How do you grip a surface that mixes oil with charge? Our target, a type II toxin-antitoxin mRNA interferase toxin of the RelE/StbE family from Candidatus Collierbacteria, presents a largely helical site where leucines lie among lysines, an arginine and a glutamate. A binder has to cover the nonpolar side chains while compensating any charged group that it takes out of water.

Here is the target: MEIEYPKRFLKAVRNLPLSEQLLLSQKIEIFKNNPQDPKLKTHQLTGKLKHIHSFSLTHSKRVLFVINDSKYIFIAVGSHDQVYR

We start from this antibody Fv: VH: EVQLVESGGGLVQPGGSLRLSCAASGFNLGYAYIHWVRQSPGKGLEWVARIVPIDDDTRYADSVKGRFTISADTSKNTAYLQMNSLRAEDTAIYYCSRQKILEFFALDYWGQGTLVTVSS VL: DIQMTQSPILLSASVGDRVTITCRASQDIDLLLAWYQQRTNGSPRLLIYSADNLYSGVPSRFSGSRSGTDFTLTISSLQPEDEADYYCQQFNSDPLTFGAGTKVEIK

Structure prediction before any mutation:
């Protein structure tokens, strides 16, 4: 499995509390085994954003990603309002 | 293939200066933490400094703060450790190493090291 | 500063033995601990990250565990090539301190 982390995404990760960075690392291990693992609560967005998928980081924060030619590209992390607007 | 190659070590008198280089290949240095870690006989491994080039964040061990400066030139994919006011206790093998910003809280690649000897 | 107390300093064992090395952190560090191996004349090599995750390419005889602030590296069946120095390092807070090391030698 190939995952890409663009610069903007990495900057956003650096702004997370250390505990959430550790949690994200654990969620990424789950994601590498199965992106559809129930623990991730992965779902596809709707409408014009239907090529974007999301998985849960915390009760209030999600990770957004896209799939391009068998690559997963993580594009955003943050609160529901920050990542869905 | 990920590689880190240190250079710039040598013999220097107390109070002298050296600049170490860490040339990276196989990854973008600008998207990682780069660390300097030193190892001396009897003291084992000691963390020295880290830089995160993406936001210019630098951190130092108290033993080197004010004397050493870590920097990076992302256009050359190279990190540096400027060491000033060197002391006998700075004698060590200096490694540079990588930490990915994400996935690992660990130093997953290490160079071969460069020896710094501070002696009169 | 977080102190990492590593034990034993020296461990002598036979091929096939189960070997256990311990690091104790002076305060809570969550899962933010890595284990390294350093063979004679070599650079350190990552074995375990986040306390219990085996790094890619590391033999499955290596494992890590955590109980509170006590962390353990286990080699389930010691091999000749495992003769080395072993170090832990915490990543919870700066400075990112190492344990003093454990020398593992083959009888």
């Amino acid at each position: 499995m190939e995952i890409e982390y663009p610069k903007r995404f990495l900057k956003a990760v650096r702004n997370l509390p250390l505990s959430e960075q550790l949690l994200l690392s654990q969620k990424i291990e789950i994601f590498k085994n199965n992106p559809q693992d129930p623990k991730l609560k992965t779902h596809q967005l709707t409408g014009k954003l239907k090529h974007i998928h999301s998985f849960s980081l915390t009760h209030s924060k999600r990770v957004l990603f896209v799939i391009n030619d068998s690559k997963y590209i993580f594009i955003a992390v943050g609160s529901h309002d920050q990542v869905y607007r | 293939e990920v590689q880190l190659v240190e250079s710039g070590g040598g013999l220097v008198q107390p109070g002298g200066s050296l600049r170490l280089s860490c040339a990276a290949s196989g990854f973008n240095l600008g998207y990682a933490y780069i660390h300097w870690v030193r190892q001396s006989p009897g003291k084992g491994l000691e963390w020295v400094a880290r830089i995160v080039p993406i936001d210019d964040d630098t951190r130092y061990a108290d033993s080197v703060k004010g004397r050493f400066t870590i920097s990076a030139d992302t256009s050359k994919n190279t990190a540096y450790l400027q060491m000033n006011s060197l002391r006998a206790e700075d004698t060590a093998i200096y490694y540079c190493s990588r930490q990915k910003i994400l996935e690992f809280f660990a130093l997953d690649y290490w160079g071969q090291g460069t020896l710094v000897t501070v002696s009169s | 500063d977080i102190q990492m107390t590593q034990s034993p300093i020296l461990l002598s064992a036979s091929v096939g033995d189960r070997v256990t090395i311990t690091c104790r952190a002076s305060q809570d560090i969550d899962l933010l601990l890595a284990w390294y191996q350093q063979r004679t004349n070599g650079s350190p090599r990552l074995l375990i990250y986040s306390a219990d995750n085996l790094y890619s390419g590391v033999p499955s005889r290596f494992s890590g565990s955590r109980s509170g602030t006590d962390f353990t590296l286990t080699i389930s069946s010691l091999q000749p090539e495992d003769e080395a120095d072993y170090y832990c390092q915490q990543f919870n807070s700066d400075p990112l301190t190492f344990g003093a090391g454990t020398k593992v030698e083959i009888k």

Nothing here has been measured; every structure and every outcome is a computed prediction. Binder residues carry HC for the heavy chain or LC for the light chain, and residues without either belong to the target. Numbering runs sequentially along each chain.

In the starting model, HC Tyr33, HC Val52, HC Asp55 and HC Asp57 gather around the target's Arg14. From CDR-H3, HC Leu102 reaches a nonpolar patch around Tyr5 and Val13, while HC Glu103 pairs with Lys32. The light chain meets Leu18, Leu22 and Glu29. We compare each mutant with the incumbent, the best design so far.

Is HC T58I an improvement or a regression in predicted binding? An improvement. This CDR-H2 position makes no lasting contact with the target as either threonine or isoleucine, so the contacts do not explain the gain. An indirect effect on its neighbour HC Asp57 is conceivable. The mutant becomes the incumbent.

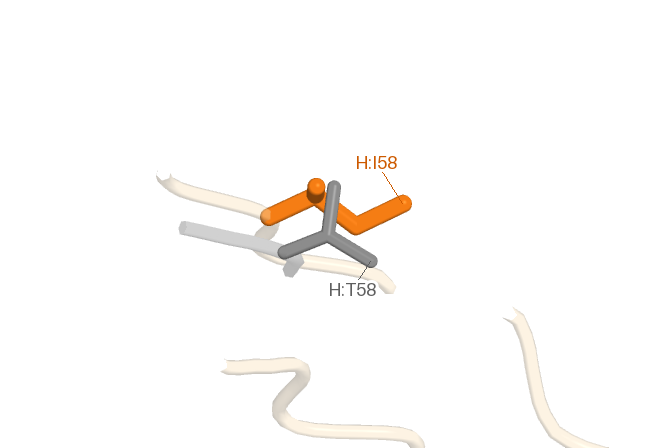
HC T58I has no target residue near enough to draw; in these close-ups the old side chain is gray, the new one orange and any target residues blue. The close-ups each come from a single predicted structure, whose polar contacts are dashed; only those that persist from model to model count as bonds in the text.

Would trading the incumbent for HC V52I give us a better binder? No, the prediction is a large setback. Valine in this CDR-H2 position rests against Arg14, and so does isoleucine. With the same partner on both occasions, we can only infer that the space beside the arginine is sensitive to shape, even to one added carbon. We keep valine.

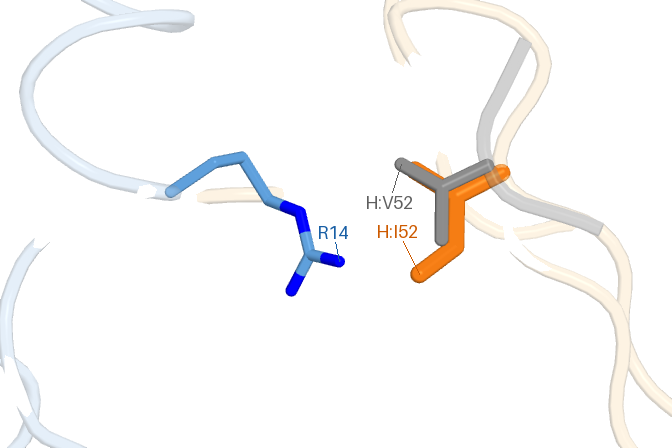
HC V52I is shown beside the target's Arg14.

We need something at least as good as the incumbent, so does HC D55L+L102N clear that bar? No, it is predicted to fall far short. HC Asp55 had formed a salt bridge with Arg14, and HC Leu102 had nestled among Tyr5, Phe9, Leu10, Val13, Leu24 and Ile28. The mutant cannot be placed reliably on the target, so its contacts are unknown. Removing a charge partner and putting an amide in an oily patch could each be costly, but we cannot divide the blame.

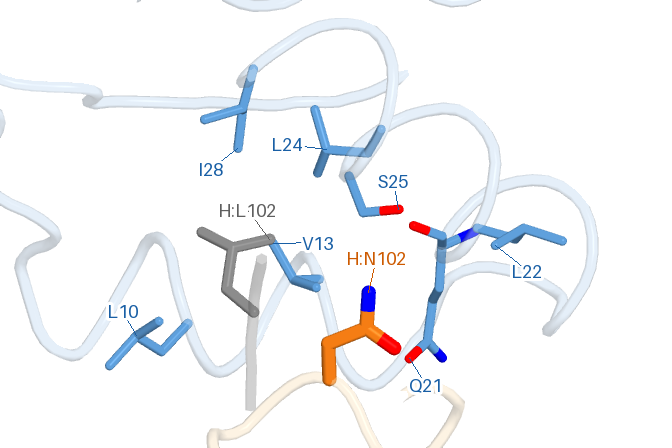
HC L102N, overlaid on the earlier design's pose, is shown with target residues including Leu10, Val13, Leu24 and Ile28.

Does LC N92Y improve or weaken modelled binding? Neither; it performs on par. Asparagine at this CDR-L3 position only grazes Leu18, and the much larger tyrosine does no more. The ring apparently finds little to cover, and the incumbent stays.

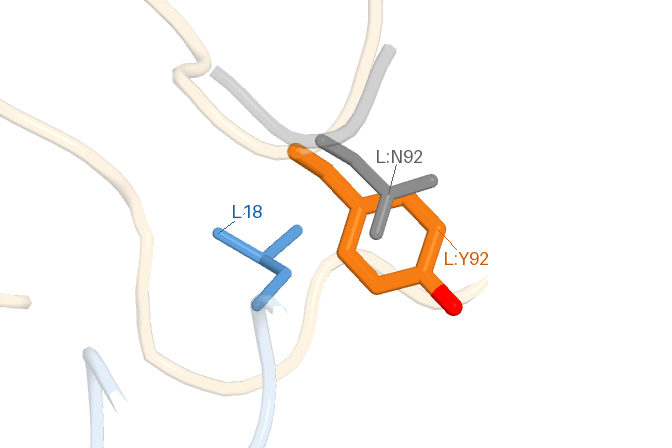
LC N92Y is shown with the target's Leu18.

Would we gain by switching to HC I54V + LC N92Y? No, we would expect a severe setback. HC Ile54 in CDR-H2 lies across Lys7, Leu10 and Lys11, whereas valine here reaches only Lys7. LC Tyr92 now settles against Leu18, but HC Leu102 loses touch with Phe9. Thinner heavy-chain packing may be responsible, though we cannot assign the loss to either change alone.

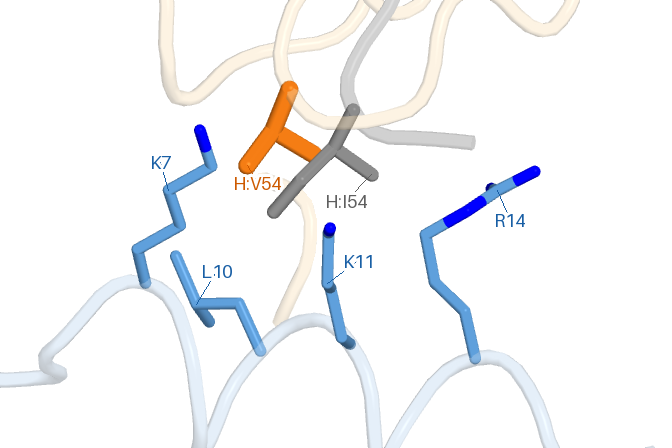
HC I54V is shown with the target's Lys7, Leu10, Lys11 and Arg14.

Is HC Y31S at least as good as the incumbent? Yes, it is predicted to match it. The CDR-H1 tyrosine leans on Lys7 and Leu10, while serine merely brushes Leu10. Evidently a side chain can touch the target without contributing much. A tie does not displace the incumbent, so tyrosine remains.

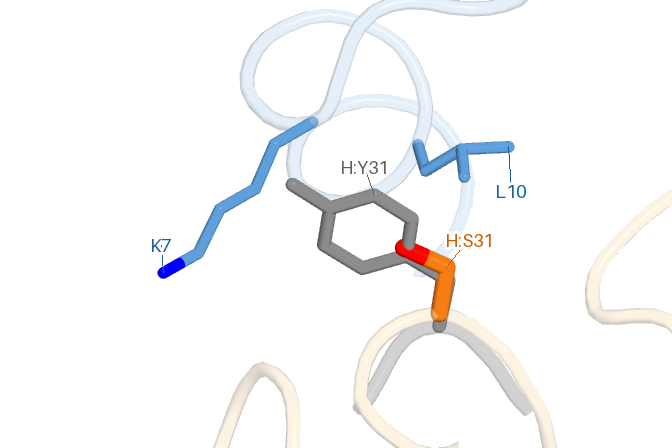
HC Y31S appears alongside the target's Lys7 and Leu10.

Is LC L31I a step forward or back? Neither; predicted binding is about level. Leucine in this CDR-L1 position skims Gln26, and isoleucine lies against Leu22 instead. That leucine is already covered by LC Leu32 and HC Phe105, so further contact may add little. We leave this change behind.

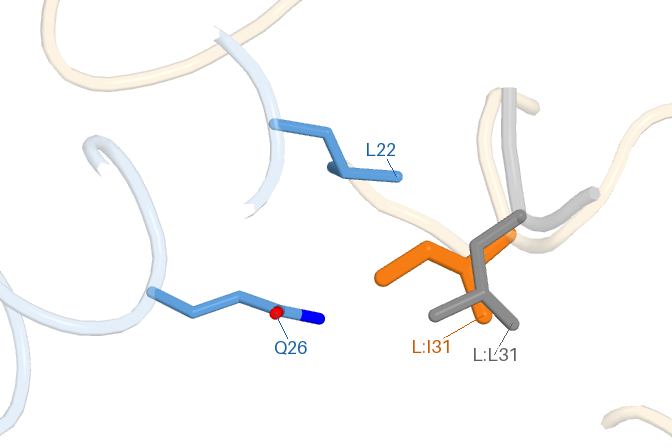
LC L31I is shown with the target's Leu22 and Gln26.

Would adopting LC D52S improve our binder? No, in the model it is a lateral move. Neither aspartate nor serine at this CDR-L2 position holds a contact with the target, which fits a charge that can be removed with little consequence. The incumbent stands.

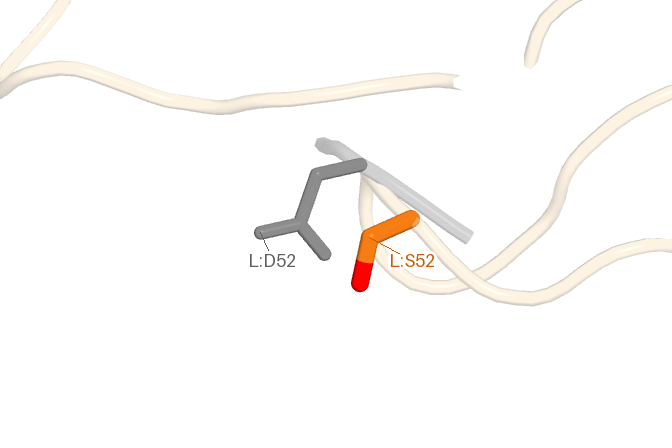
LC D52S is shown with no target residue close enough to draw.

Does LC N53R+F91L meet the incumbent's standard? Yes, and it is predicted to surpass it. LC Asn53 in CDR-L2 had no stable partner on the target, but the longer, positive arginine forms a salt bridge with Glu29. In CDR-L3, leucine gives up the faint contact that LC Phe91 made with Leu18. The new charge pair is the tempting explanation, although neither change is tested alone. Both are carried forward.

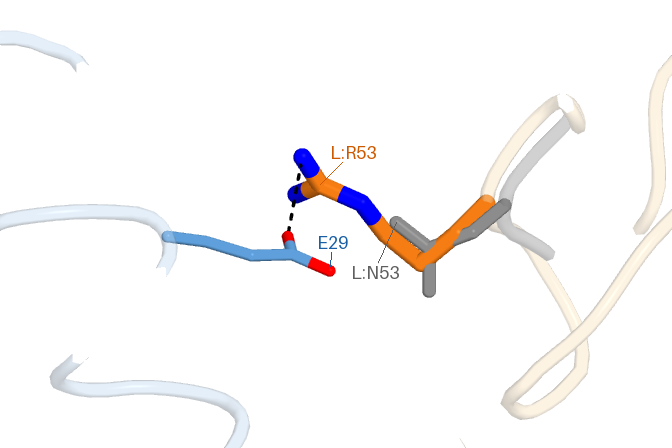
LC N53R appears with the target's Glu29.

For binding, is HC L102V an improvement or a regression? A predicted improvement. Leucine here touches Tyr5, Val13, Leu24 and Ile28; valine keeps Tyr5 and Val13, releases Leu24 and Ile28, and meets Leu10. A compact, beta-branched side chain may seat CDR-H3 more comfortably while keeping the contact nonpolar. This mutant is our new incumbent.

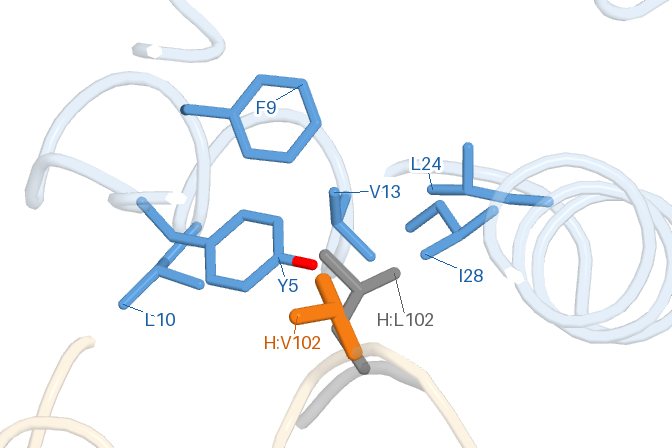
HC L102V is shown among the target's Tyr5, Phe9, Leu10, Val13, Leu24 and Ile28.

Would HC D55N + LC S50Y serve us better? No, it is a major predicted setback. HC Asn55 still lies against Arg14, but a neutral amide cannot preserve the salt bridge. In CDR-L2, where serine scarcely reached Leu22, LC Tyr50 covers Leu22 and Ser25, and HC Glu103 gains a backbone hydrogen bond to Ser25. The lost charge may outweigh those additions, or the bulky tyrosine may itself do harm. Neither change is kept.

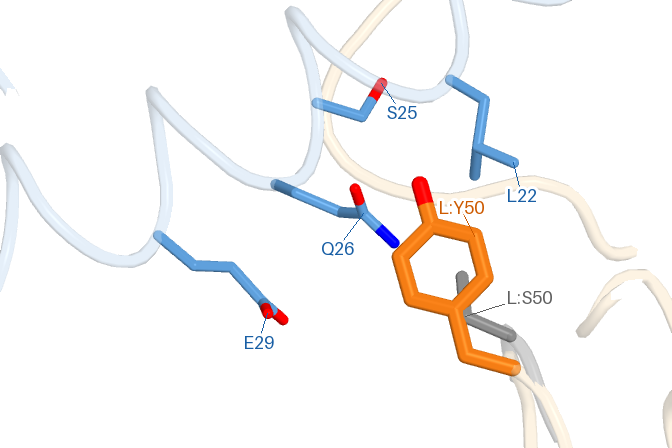
LC S50Y is shown with the target's Leu22, Ser25, Gln26 and Glu29.

Can HC V52E at least equal the incumbent? No, its computed binding falls far below. Glutamate keeps valine's contact with Arg14 and adds a salt bridge, and the positive HC Arg50 no longer sits close to that arginine. Yet HC Ile101 loses Val13, and HC Val102 loses Leu10. Plausibly, fitting a longer, charged side chain here disturbs the neighbouring CDR-H3 packing. As with isoleucine, shape seems to matter, and valine stays.

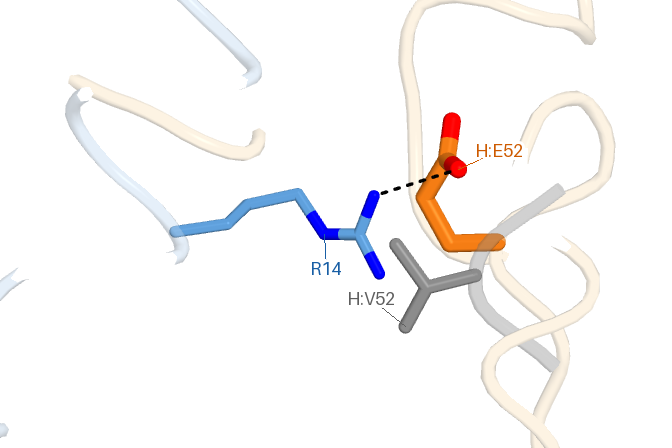
HC V52E appears beside the target's Arg14.

Does HC D55E move predicted binding up or down? Down; it is a regression. Glutamate preserves aspartate's salt bridge and lies along Lys11 and Arg14. Meanwhile HC Tyr33 loses its packing against Arg14, and HC Ile54 comes away from Leu10 and Lys11. The same charge on a longer arm seems to displace its neighbours, so we retain aspartate.

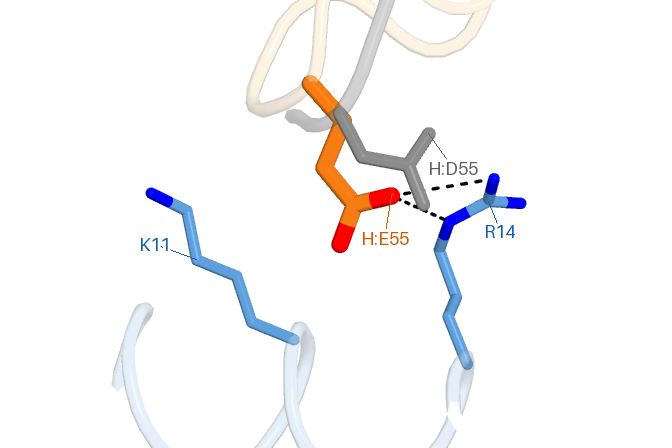
HC D55E is shown with the target's Lys11 and Arg14.

Would exchanging the incumbent for LC D30E help? No, the expected result is a sideways step. The CDR-L1 aspartate rests on Leu22, and glutamate only just reaches it. This acid has no salt bridge with the target to keep aligned, which may be why its length matters little. The incumbent is unchanged.

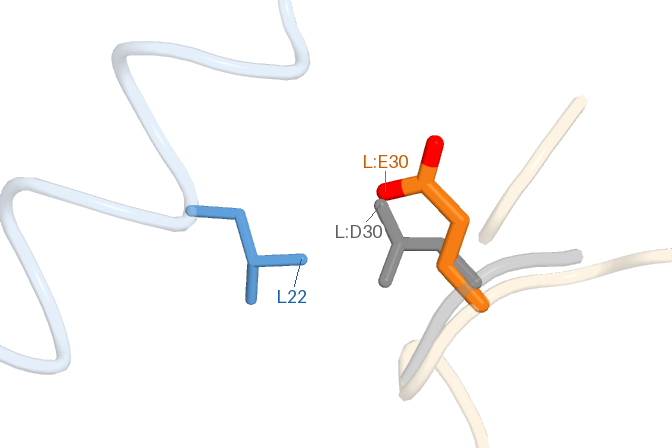
LC D30E appears next to the target's Leu22.

Does HC V52P + LC Y49I reach the bar the incumbent sets? No, it is predicted to miss by a wide margin. Proline retains only a trace of valine's contact with Arg14. The framework residue LC Tyr49 had lain against Glu29 and hydrogen-bonded to it, and isoleucine does neither. HC Val102 also shifts from Leu10 to Ile28, and HC Arg50 is no longer near Arg14. Loosening the hold on either Arg14 or Glu29 could account for the loss, and we keep neither change.

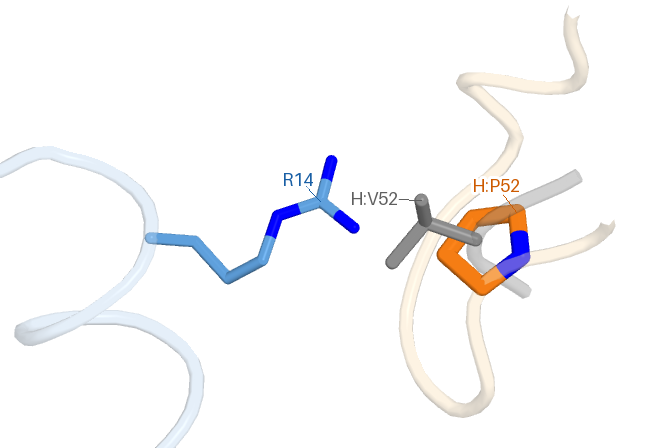
HC V52P is shown with the target's Arg14.

Is HC E103I an advance or a regression? A large regression in modelled binding. This CDR-H3 glutamate lies against Tyr5, hydrogen-bonds to it and forms a salt bridge with Lys32. Isoleucine gives up all of that for a glancing touch on Ser25. Because the change comes alone, we have good grounds to infer that those interactions matter, and glutamate stays.

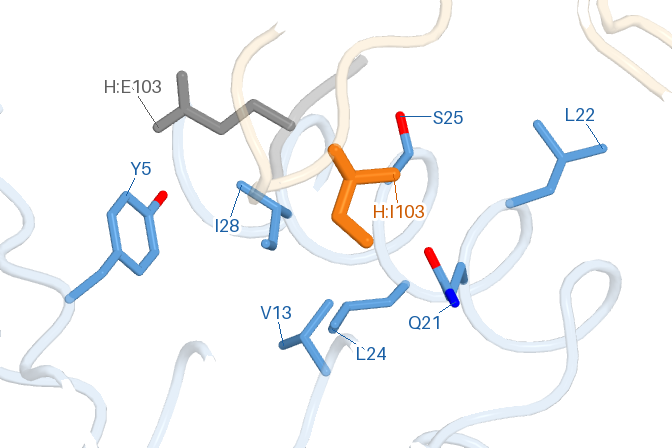
HC E103I is shown with target residues including Tyr5, Val13, Ser25 and Ile28.

Would HC I54V by itself be an upgrade? No, it is predicted to be an even trade. Valine keeps Lys7 and Lys11 but lets go of Leu10, while HC Asp55 gains packing against Arg14. Recall that this change fared badly alongside LC N92Y, which was also harmless alone. That loss may reflect the combination, or the different incumbent in which it was made. Isoleucine remains.

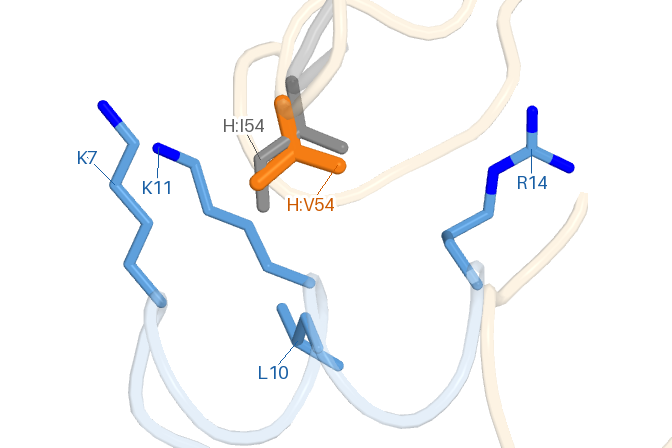
HC I54V appears among the target's Lys7, Leu10, Lys11 and Arg14.

If we must at least match the incumbent, will HC Y33K + LC L32Q do? No, the prediction puts it far behind. HC Tyr33 in CDR-H1 had offered Arg14 a hydrogen bond and a ring to rest on; lysine puts a positive charge beside it instead, although HC Arg50 is no longer close. In CDR-L1, LC Leu32 had covered Leu18 and Leu22, and polar glutamine keeps only Leu22. Repulsion and lost nonpolar contact probably both contribute, in proportions we cannot tell.

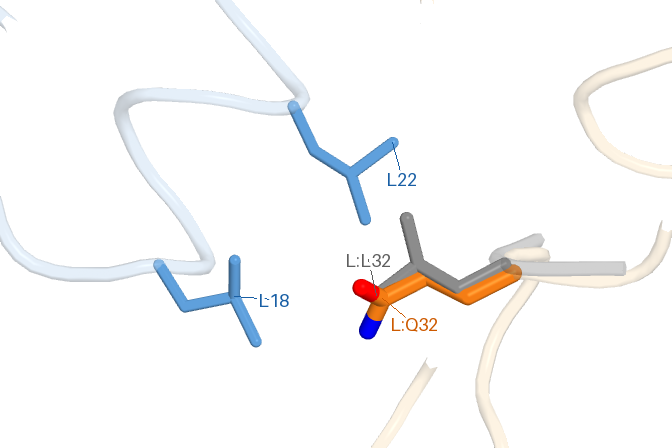
LC L32Q is shown with the target's Leu18 and Leu22.

The best design overall therefore carries HC T58I+L102V and LC N53R+F91L. It is predicted to bind far better than the starting Fv, with a confidently modelled interface.

Its sequence is: VH: EVQLVESGGGLVQPGGSLRLSCAASGFNLGYAYIHWVRQSPGKGLEWVARIVPIDDDIRYADSVKGRFTISADTSKNTAYLQMNSLRAEDTAIYYCSRQKIVEFFALDYWGQGTLVTVSS VL: DIQMTQSPILLSASVGDRVTITCRASQDIDLLLAWYQQRTNGSPRLLIYSADRLYSGVPSRFSGSRSGTDFTLTISSLQPEDEADYYCQQLNSDPLTFGAGTKVEIK

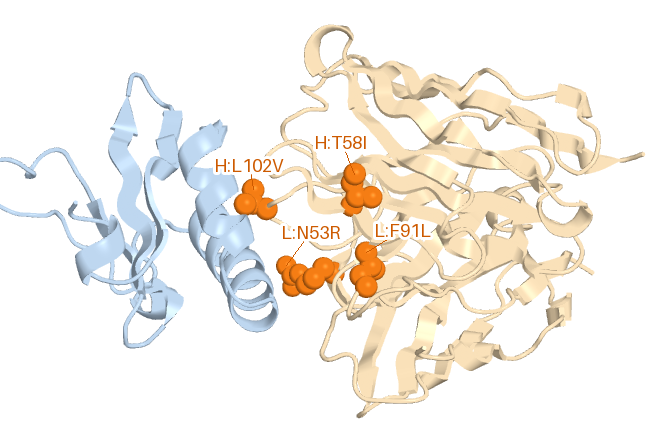
The whole final complex is shown with the target pale blue, the binder pale orange, and the side chains of HC T58I+L102V and LC N53R+F91L as orange spheres.

So what does this target want from a binder? Around Arg14, the predictions favor a closely fitted cradle: tyrosine at HC 33, valine at HC 52 and a short acid at HC 55, joined by HC Asp57, which is never varied. In CDR-H3 they favor a compact nonpolar side chain at HC 102 against Tyr5, Leu10 and Val13, and glutamate at HC 103 for Tyr5 and Lys32. The favored design also covers Leu18 and Leu22 with HC Phe105 and LC Leu32, and meets Glu29 with LC Tyr49 and LC Arg53, though none of these is tested in isolation. Isoleucine at HC 58 is preferred for reasons the contacts leave open.

There appears to be latitude at HC 31 and at LC 30, 31 and 52, and at HC 54 or LC 92 when changed singly. The predictions argue against enlarging HC 52, lengthening HC 55 or making HC 103 nonpolar. Less directly, from paired changes, they warn against neutralizing HC 55, making HC 102 polar or putting a positive charge at HC 33. Above all, they favor keeping the existing fit intact, since even a new salt bridge can cost more than it brings.